# Nanobody mutations against ribonuclease P protein

The target is the ribonuclease P protein component from Corynebacterium.

Target sequence: MLPSKHRLRSSAAFGLTVKRGRKKGSKSVVVYVYEPHTPPLITTGGPRVGLVVSKGVGNSVVRHNVARTIRAAMRNVLEDPAGVELKETHNIVIRALPHSAQASTREVEKDVRSCLRRILQR

Starting nanobody: EVQLVESGGGLVQTGDSLRLSCAASGSGASLRNAAWFRQAPGKQRELVARVNPYGDTEYADFAKVRFTISRDTAKQTVYLQMSSLRPEDTAVYYCAVRRYFRWYWGQGTQVTVSS

This is the structural model for those sequences.
């Protein structure tokens, strides 16, 4: 779904993003953004994105569908940020909220963009 | 590497119709975010029409009534149907796709509308 260069891979990076990042919530998701001082040693072509879909969202089928939906929404954002000032140095975590189980890709994308705009305050 | 090849341009008369085609090929060729731009001599390149992954379209004011963008993902082709052409539409028309943080451009096709 997301290219490997856009995947947030380590649990340490996840933890740091949630603990130190700026966050904004919406109906379907909470978005965290953190910019590390030192970029990764491996060349990446853009921001790194990780997902958190807890058991509170639903059963394993529901969580899989939610993860797929959030990844599709974030792919659309990465392909066309449309005035959201994403940087290659950003680490992003997207946490699913229970409403995401009922949300379309279009709705999740709108929520993600809204959160990002508010975090990055153009 | 994305490659975009425009075709269908040419010399036409005021009031004529013209259909531009853009064939996409190469690694990562994706028409999920496709657009047509145009550039007249001495002017800045301007959006004509675009289509997003959901199929929503956006048109410049001058194009809203007269031009239609469409996309055929099976043929990896995007089209611009232009009608009621005017001398002001004379420009090089560029196919573009949005991928990652940038636009990828074709070489352009000349459209010339005589009075």
């Amino acid at each position: 779904m997301l290219p490997s260069k856009h995947r947030l891979r380590s649990s340490a990076a996840f933890g740091l993003t949630v603990k130190r990042g700026r966050k904004k919530g919406s109906k379907s998701v909470v978005v965290y953004v953190y910019e590390p001082h030192t970029p990764p040693l491996i060349t990446t072509g853009g921001p790194r994105v990780g997902l958190v879909v807890s058991k509170g969202v639903g059963n394993s089928v529901v969580r899989h569908n939610v993860a797929r939906t959030i990844r599709a929404a974030m792919r659309n954002v990465l392909e066309d940020p449309a005035g959201v000032e994403l940087k290659e140095t950003h680490n992003i975590v997207i946490r699913a909220l229970p409403h995401s189980a009922q949300a379309s890709t279009r709705e999740v994308e709108k929520d993600v963009r809204s959160c990002l705009r508010r975090i990055l305050q153009r | 590497e994305v490659q975009l090849v425009e075709s269908g341009g040419g010399l036409v008369q005021t009031g004529d119709s013209l259909r531009l085609s853009c064939a996409a090929s190469g690694s990562g060729a994706s028409l999920r975010n496709a657009a047509w731009f145009r550039q007249a001599p001495g002017k800045q390149r301007e959006l004509v029409a675009r289509v997003n992954p959901y199929g929503d379209t956006e048109y410049a004011d001058f194009a809203k009534v007269r031009f239609t963008i469409s996309r055929d993902t099976a043929k990896q082709t995007v089209y611009l149907q232009m009608s009621s052409l005017r001398p002001e539409d004379t420009a090089v028309y560029y196919c573009a796709v949005r991928r990652y943080f940038r636009w990828y451009w074709g070489q352009g096709t000349q459209v010339t509308v005589s009075s």

All structures and binding outcomes here are computed predictions, not laboratory measurements.

## Trial 1: N33M/R99Q

Binder Asn33 in CDR1 grazes target Glu79 and Asp80, while binder Arg99 in CDR3 just reaches Glu79. What happens when they become methionine and glutamine?

Predicted affinity rises, and this design becomes the running best. Met33 packs against both acidic residues, while Gln99 stays peripheral. Binder Arg98 gains a hydrogen bond to the backbone of target Leu78, and binder Tyr100 now rests on target Arg75. Closer packing probably helps, though neither mutation is tested alone.

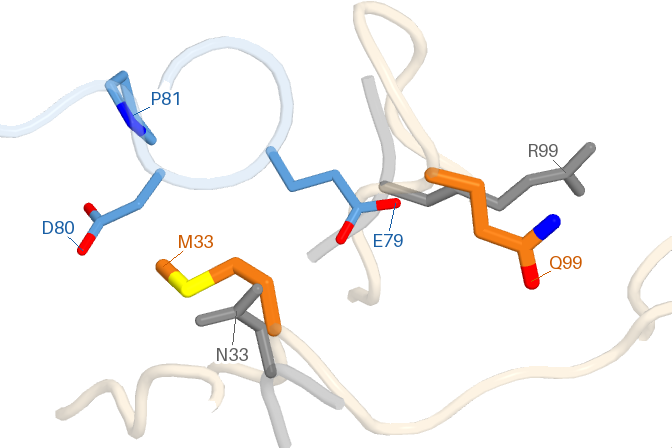
N33M/R99Q beside target Glu79 and Asp80, with old side chains gray, new ones orange and target residues blue. Throughout, dashed lines are the polar contacts of just the one model drawn; the description keeps to bonds found in a majority of the models.

## Trial 2: M33R/F101Y

Binder Met33 lies against target Glu79 and Asp80, and Phe101 in CDR3 against target Pro47, Leu86 and Glu88. How do arginine and tyrosine compare?

Predicted binding is much weaker. Arg33 forms a salt bridge with target Asp80 but approaches target Arg113, and Tyr101 shifts to target His6 and Pro81. Binder Arg50 loses its bridge to Asp80, and binder Arg98 its backbone bond. Crowded positive charge may be responsible.

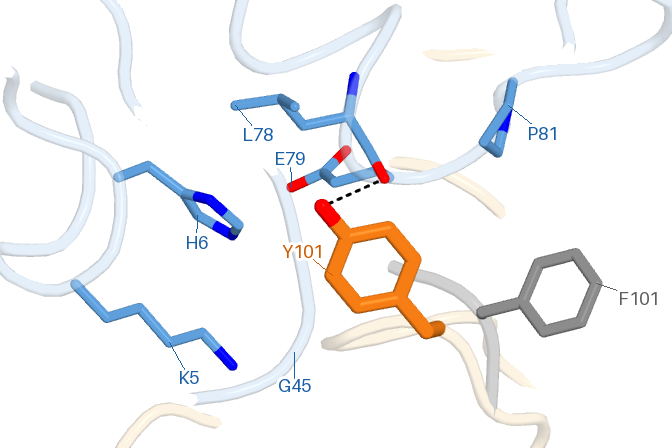
F101Y near target His6 and Pro81, with the old binder laid onto the new pose.

## Trial 3: D56N/R98V

Binder Asp56 in CDR2 forms a salt bridge with target Arg106. Binder Arg98 bonds to the backbone of target Leu78 and packs against Glu79 and Pro81. What if asparagine and valine replace them?

The pair is expected to reduce affinity sharply, and the nanobody cannot be placed reliably. Valine probably lacks the reach and hydrogen-bond donors needed at position 98.

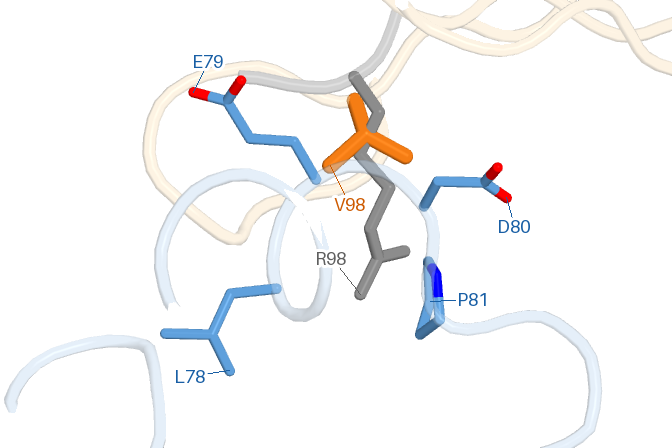
R98V beside target Leu78, Glu79 and Pro81.

## Trial 4: D56T/F101N

What if threonine replaces binder Asp56, the partner of target Arg106, and asparagine replaces binder Phe101, which touches target Pro47, Leu86 and Glu88?

Predicted affinity is about unchanged, so the running best stays. Thr56 makes no lasting contact, and binder Arg50 loses its salt bridge. Asn101 hydrogen-bonds to target His6 and the Gly46 backbone, while binder Arg98 pairs with target Glu85. Gains seem to offset losses, suggesting that neither original side chain is essential.

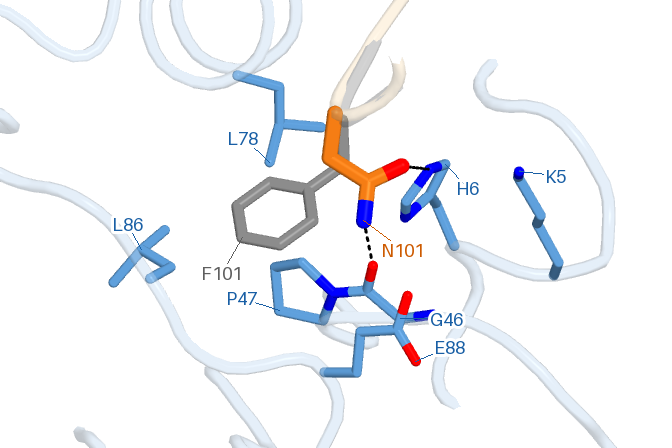
F101N among target His6, Gly46 and Pro47.

## Trial 5: M33H/W103H

Binder Met33 covers target Glu79 and Asp80, whereas Trp103 in CDR3 has no consistent partner. What does histidine do at both positions?

The variant is expected to be a weaker binder. His33 keeps the same neighbors, and His103 remains uninvolved. Binder Arg98 trades its backbone bond to target Leu78 for a salt bridge with Asp80. A rigid ring may fit less comfortably than flexible methionine, or losing Trp103 may unsettle CDR3.

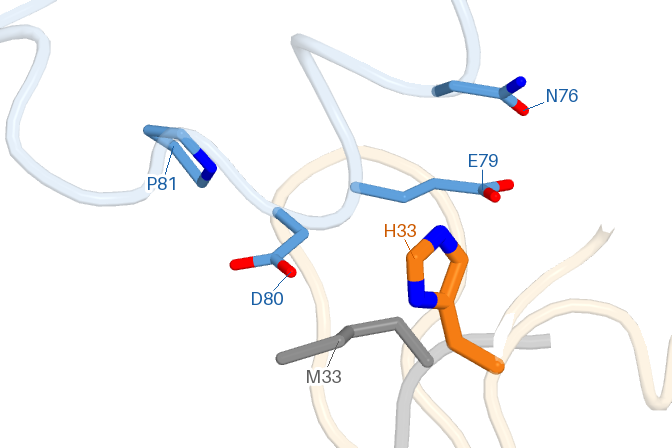
M33H beside target Glu79 and Asp80.

## Trial 6: R50P/Y100I

Binder Arg50 in CDR2 pairs with target Asp80. Binder Tyr100 touches target Pro3, His6 and Arg75, hydrogen-bonding to Arg75 and, through its backbone, to Glu79. How do proline and isoleucine fare?

Predicted affinity falls steeply, leaving no dependable pose. Proline may distort the binder's strand, and isoleucine may be a poor substitute for a flat ring.

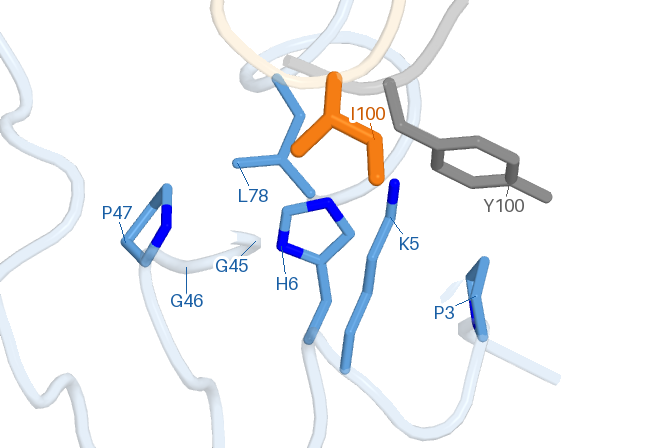
Y100I near target Pro3 and His6, with the variant laid onto the earlier pose.

## Trial 7: R32W/Y54W

Binder Arg32 in CDR1 rests on target Arg75, hydrogen-bonds to Asn76 and forms a salt bridge with Glu79. Binder Tyr54 in CDR2 bonds to target Asn76 and Glu109 and packs against Arg106 and Glu109. What if both become tryptophan?

This is predicted to diminish binding greatly, and the complex is uncertain. Losing the Arg32 salt bridge is a plausible cause, although this trial cannot separate the mutations.

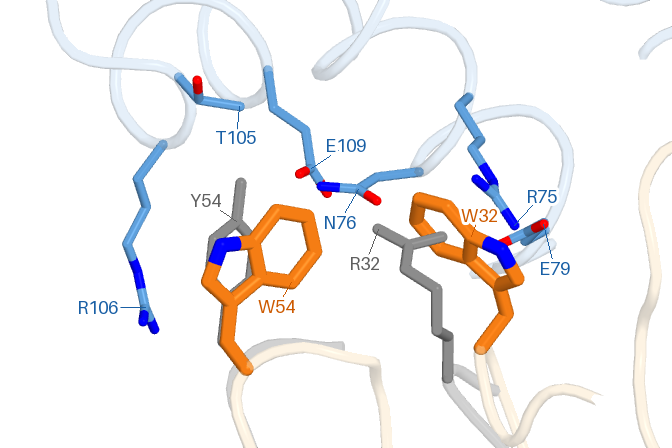
R32W/Y54W near target Asn76, Glu79 and Glu109, with the variant laid onto the earlier pose.

## Trial 8: N52D/Y100F

Binder Asn52 in CDR2 brushes target Asp80, and binder Tyr100 sits against target Pro3, His6 and Arg75. What follows from aspartate and phenylalanine?

A far weaker binder is expected, with no trustworthy placement. Asp52 may repel target Asp80, and the missing tyrosine hydroxyl could also matter.

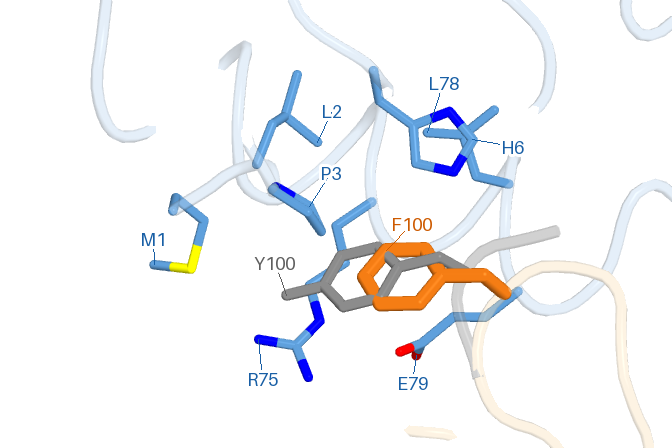
Y100F among target Pro3, His6 and Arg75.

## Trial 9: P53L/F101L

Binder Pro53 in CDR2 contacts target Asn76, and binder Phe101 contacts target Pro47, Leu86 and Glu88. How does leucine serve at both?

Predicted binding is weaker. Leu53 still touches Asn76, while Leu101 meets target Pro47, Leu78, Leu86 and Lys87. Despite gains elsewhere, binder Arg50 and Asp56 lose their salt bridges, and binder Tyr54 its bond to Asn76. Together these losses suggest that CDR2 has shifted unfavorably.

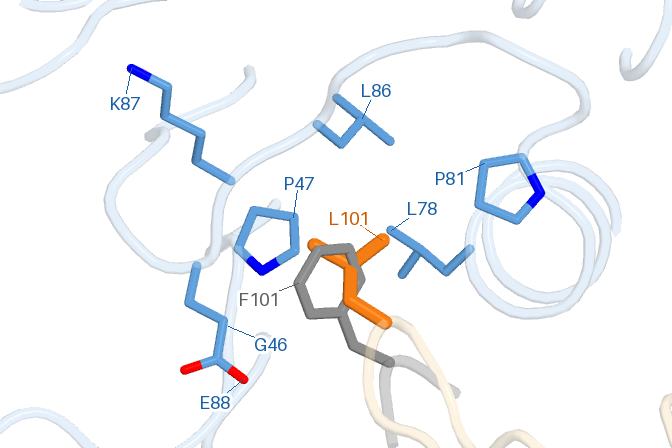
F101L among target Pro47, Leu78 and Leu86.

## Trial 10: Y100H/F101I

Binder Tyr100 leans on target Pro3, His6 and Arg75, and binder Phe101 on target Pro47, Leu86 and Glu88. What do histidine and isoleucine bring?

They are expected to reduce affinity. His100 keeps a backbone bond to target Glu79 and bonds to His6 and the Gly46 backbone, but leaves Pro3 and Arg75. Ile101 touches target Pro47, Leu78, Lys87 and Glu88. The smaller ring may be unable to span the surface that tyrosine covers.

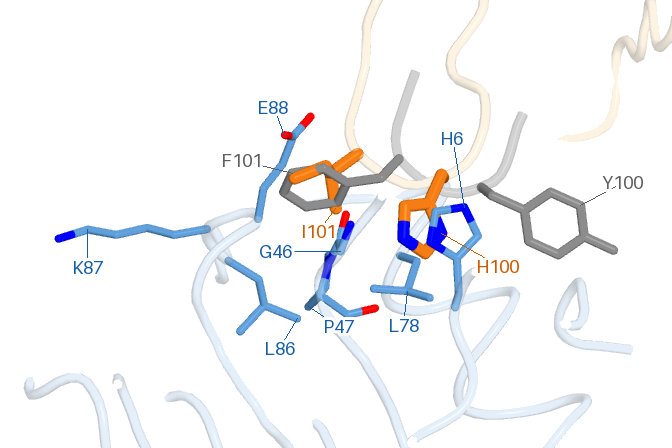
Y100H/F101I near target His6, Pro47 and Leu78.

## Trial 11: R98Y/Y100H

Binder Arg98 holds the backbone of target Leu78, while binder Tyr100 spans target Pro3, His6 and Arg75. What if they become tyrosine and histidine?

Predicted affinity falls a long way, and no clear pose emerges. Because His100 still allows a pose in trial 10, suspicion rests mainly on the loss of Arg98.

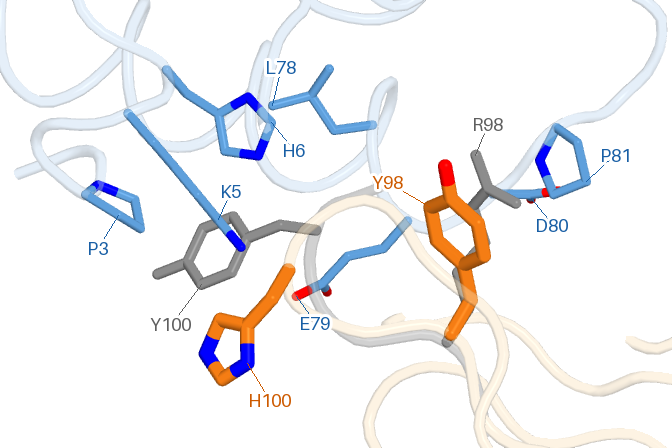
R98Y/Y100H near target His6, Leu78 and Glu79, with the variant laid onto the earlier pose.

## Trial 12: R32K/Y100L

Binder Arg32 engages target Arg75, Asn76 and Glu79, and binder Tyr100 links that helix to target Pro3 and His6. How do lysine and leucine compare?

Much weaker binding is predicted, without a reliable complex to inspect. Lysine keeps the charge but lacks arginine's broad hydrogen-bonding tip, while leucine lacks an aromatic ring. Either difference could matter.

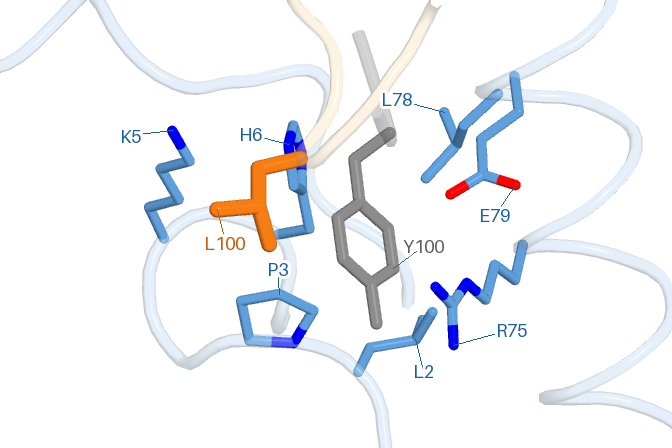
Y100L near target Pro3, His6 and Arg75, with the variant laid onto the earlier pose.

## Trial 13: Y54W/F101T

Binder Tyr54 contacts target Asn76, Arg106 and Glu109, and binder Phe101 contacts target Pro47, Leu86 and Glu88. What happens with tryptophan and threonine?

The pair is predicted to boost binding and joins the running best. Trp54 covers target Thr105, Arg106 and Glu109, keeping a hydrogen bond to Glu109. Thr101 settles against target His6 and Leu78, and binder Asn52 now bonds to target Asp80. The broader ring, the smaller CDR3 residue or both may improve the fit. The result also points toward R32W as the problem in trial 7.

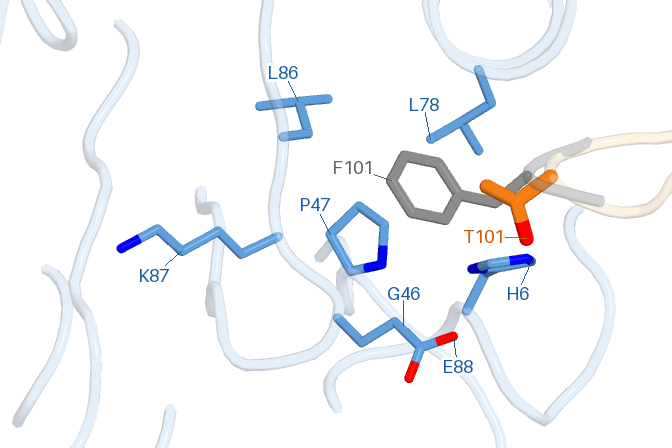
F101T among target His6, Pro47 and Leu78.

## Trial 14: W54E/R98I

Binder Trp54 covers target Thr105, Arg106 and Glu109, while binder Arg98 now bonds to the backbones of target Leu78 and Glu79. What do glutamate and isoleucine do?

They are expected to reduce affinity severely, leaving the pose unresolved. Glu54 probably sacrifices packing and may repel target Glu109, and isoleucine's side chain cannot make arginine's hydrogen bonds.

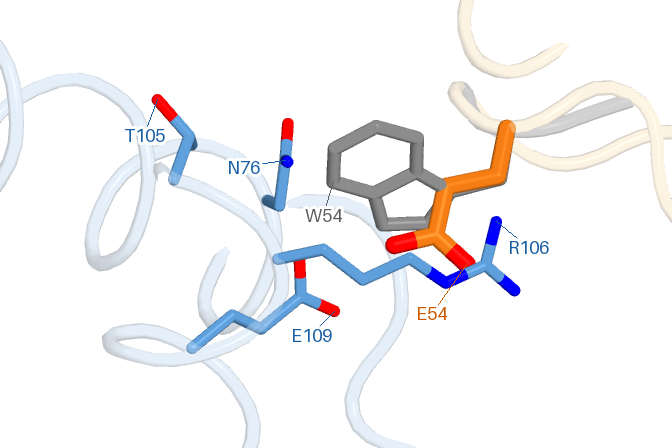
W54E near target Thr105, Arg106 and Glu109, with the variant laid onto the earlier pose.

## Trial 15: R98F/Y100Q

Binder Arg98 contacts target Leu78, Glu79 and Pro81, and binder Tyr100 packs against target Pro3, His6 and Arg75. What if phenylalanine and glutamine take over?

This variant is expected to be a much weaker binder and finds no convincing position. It probably gives up both arginine's hydrogen bonds and tyrosine's ring packing.

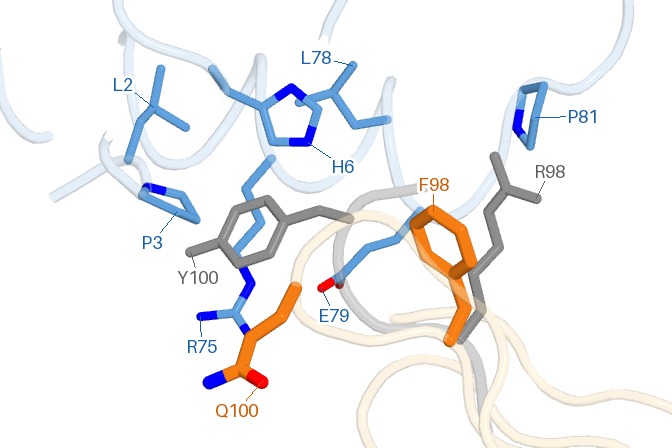
R98F/Y100Q near target His6, Leu78 and Glu79, with the variant laid onto the earlier pose.

## Trial 16: P53V/E58S

Binder Pro53 rests on target Asn76, while Glu58, also in CDR2, has no regular target contact. How do valine and serine fare?

They are expected to enhance affinity, and both enter the running best. Val53 only skims Asn76, Ser58 remains uninvolved, and binder Arg50 gains packing against target Asp80. These contacts explain little, though removing a negative charge may favor the approach to an acidic patch.

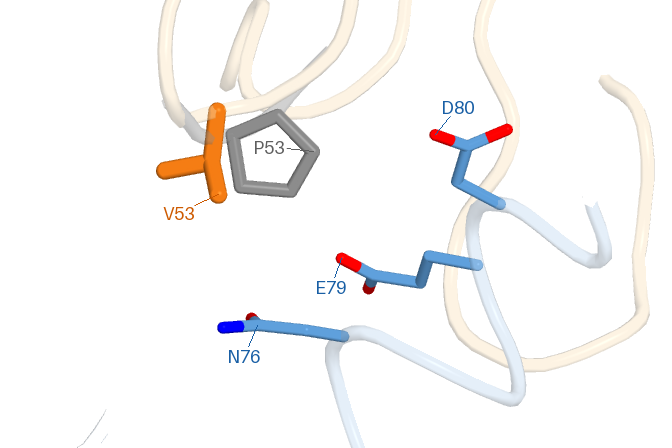
P53V near target Asn76, Glu79 and Asp80.

## Trial 17: R32F/V53I

Binder Arg32 packs against target Arg75 and bonds to Asn76 and Glu79, while binder Val53 grazes Asn76. What comes of phenylalanine and isoleucine?

Predicted binding is far weaker. Phe32 scarcely reaches target Arg75 and Glu79, and Ile53 adds no contact. The lost salt bridge and hydrogen bond at position 32 are the likely cause.

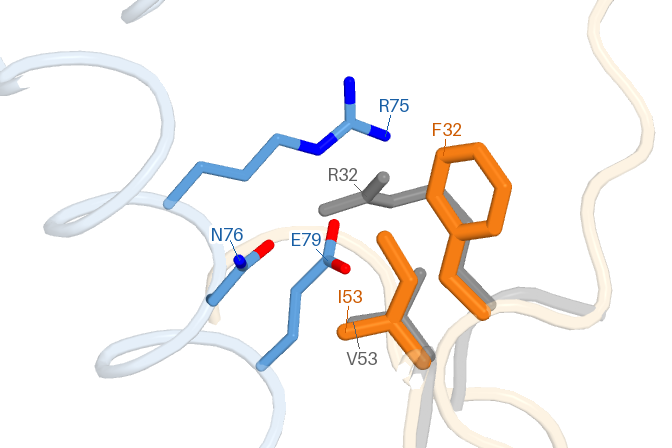
R32F/V53I beside target Arg75, Asn76 and Glu79.

## The final design: N33M/P53V/Y54W/E58S/R99Q/F101T

The overall best combines trials 1, 13 and 16. It is expected to be a much stronger binder than the starting nanobody, and its interface is predicted with confidence.

Final nanobody: EVQLVESGGGLVQTGDSLRLSCAASGSGASLRMAAWFRQAPGKQRELVARVNVWGDTSYADFAKVRFTISRDTAKQTVYLQMSSLRPEDTAVYYCAVRQYTRWYWGQGTQVTVSS

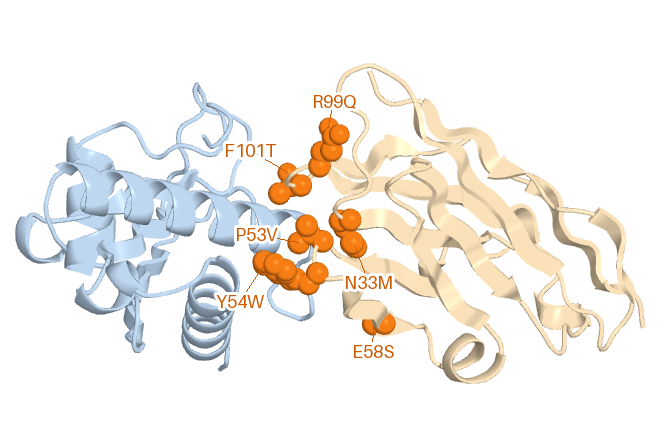
The final complex, with the target pale blue, the binder pale orange and side chains that differ from the start as orange spheres.

## What this target wants from a binder

The predictions favor a binder that surrounds the target helix carrying Arg75 to Glu79 and the loop just after it. Three binder residues appear central. Arginine at 32 bonds to target Asn76 and Glu79, arginine at 98 reaches the backbone of target Leu78, and tyrosine at 100 spans target Pro3, His6 and Arg75. Every trial replacing one of them lowers predicted affinity, though always alongside a second mutation.

Around this core, the favored design gathers flexible Met33, positive Arg50 and polar Asn52 at target Asp80. A large aromatic hydrogen-bond donor at binder position 54 seems to suit the helical surface of target Thr105, Arg106 and Glu109. Binder position 101 accepts small polar side chains, 53 accepts valine, and the Asp56 salt bridge appears replaceable.

Since all mutations come in pairs, the warnings are inferences too. The predictions discourage hydrophobic or aromatic replacements for binder Arg32 and Arg98, smaller side chains at 100, arginine or histidine at 33, proline at 50, and new negative charges facing target Asp80 or Glu109.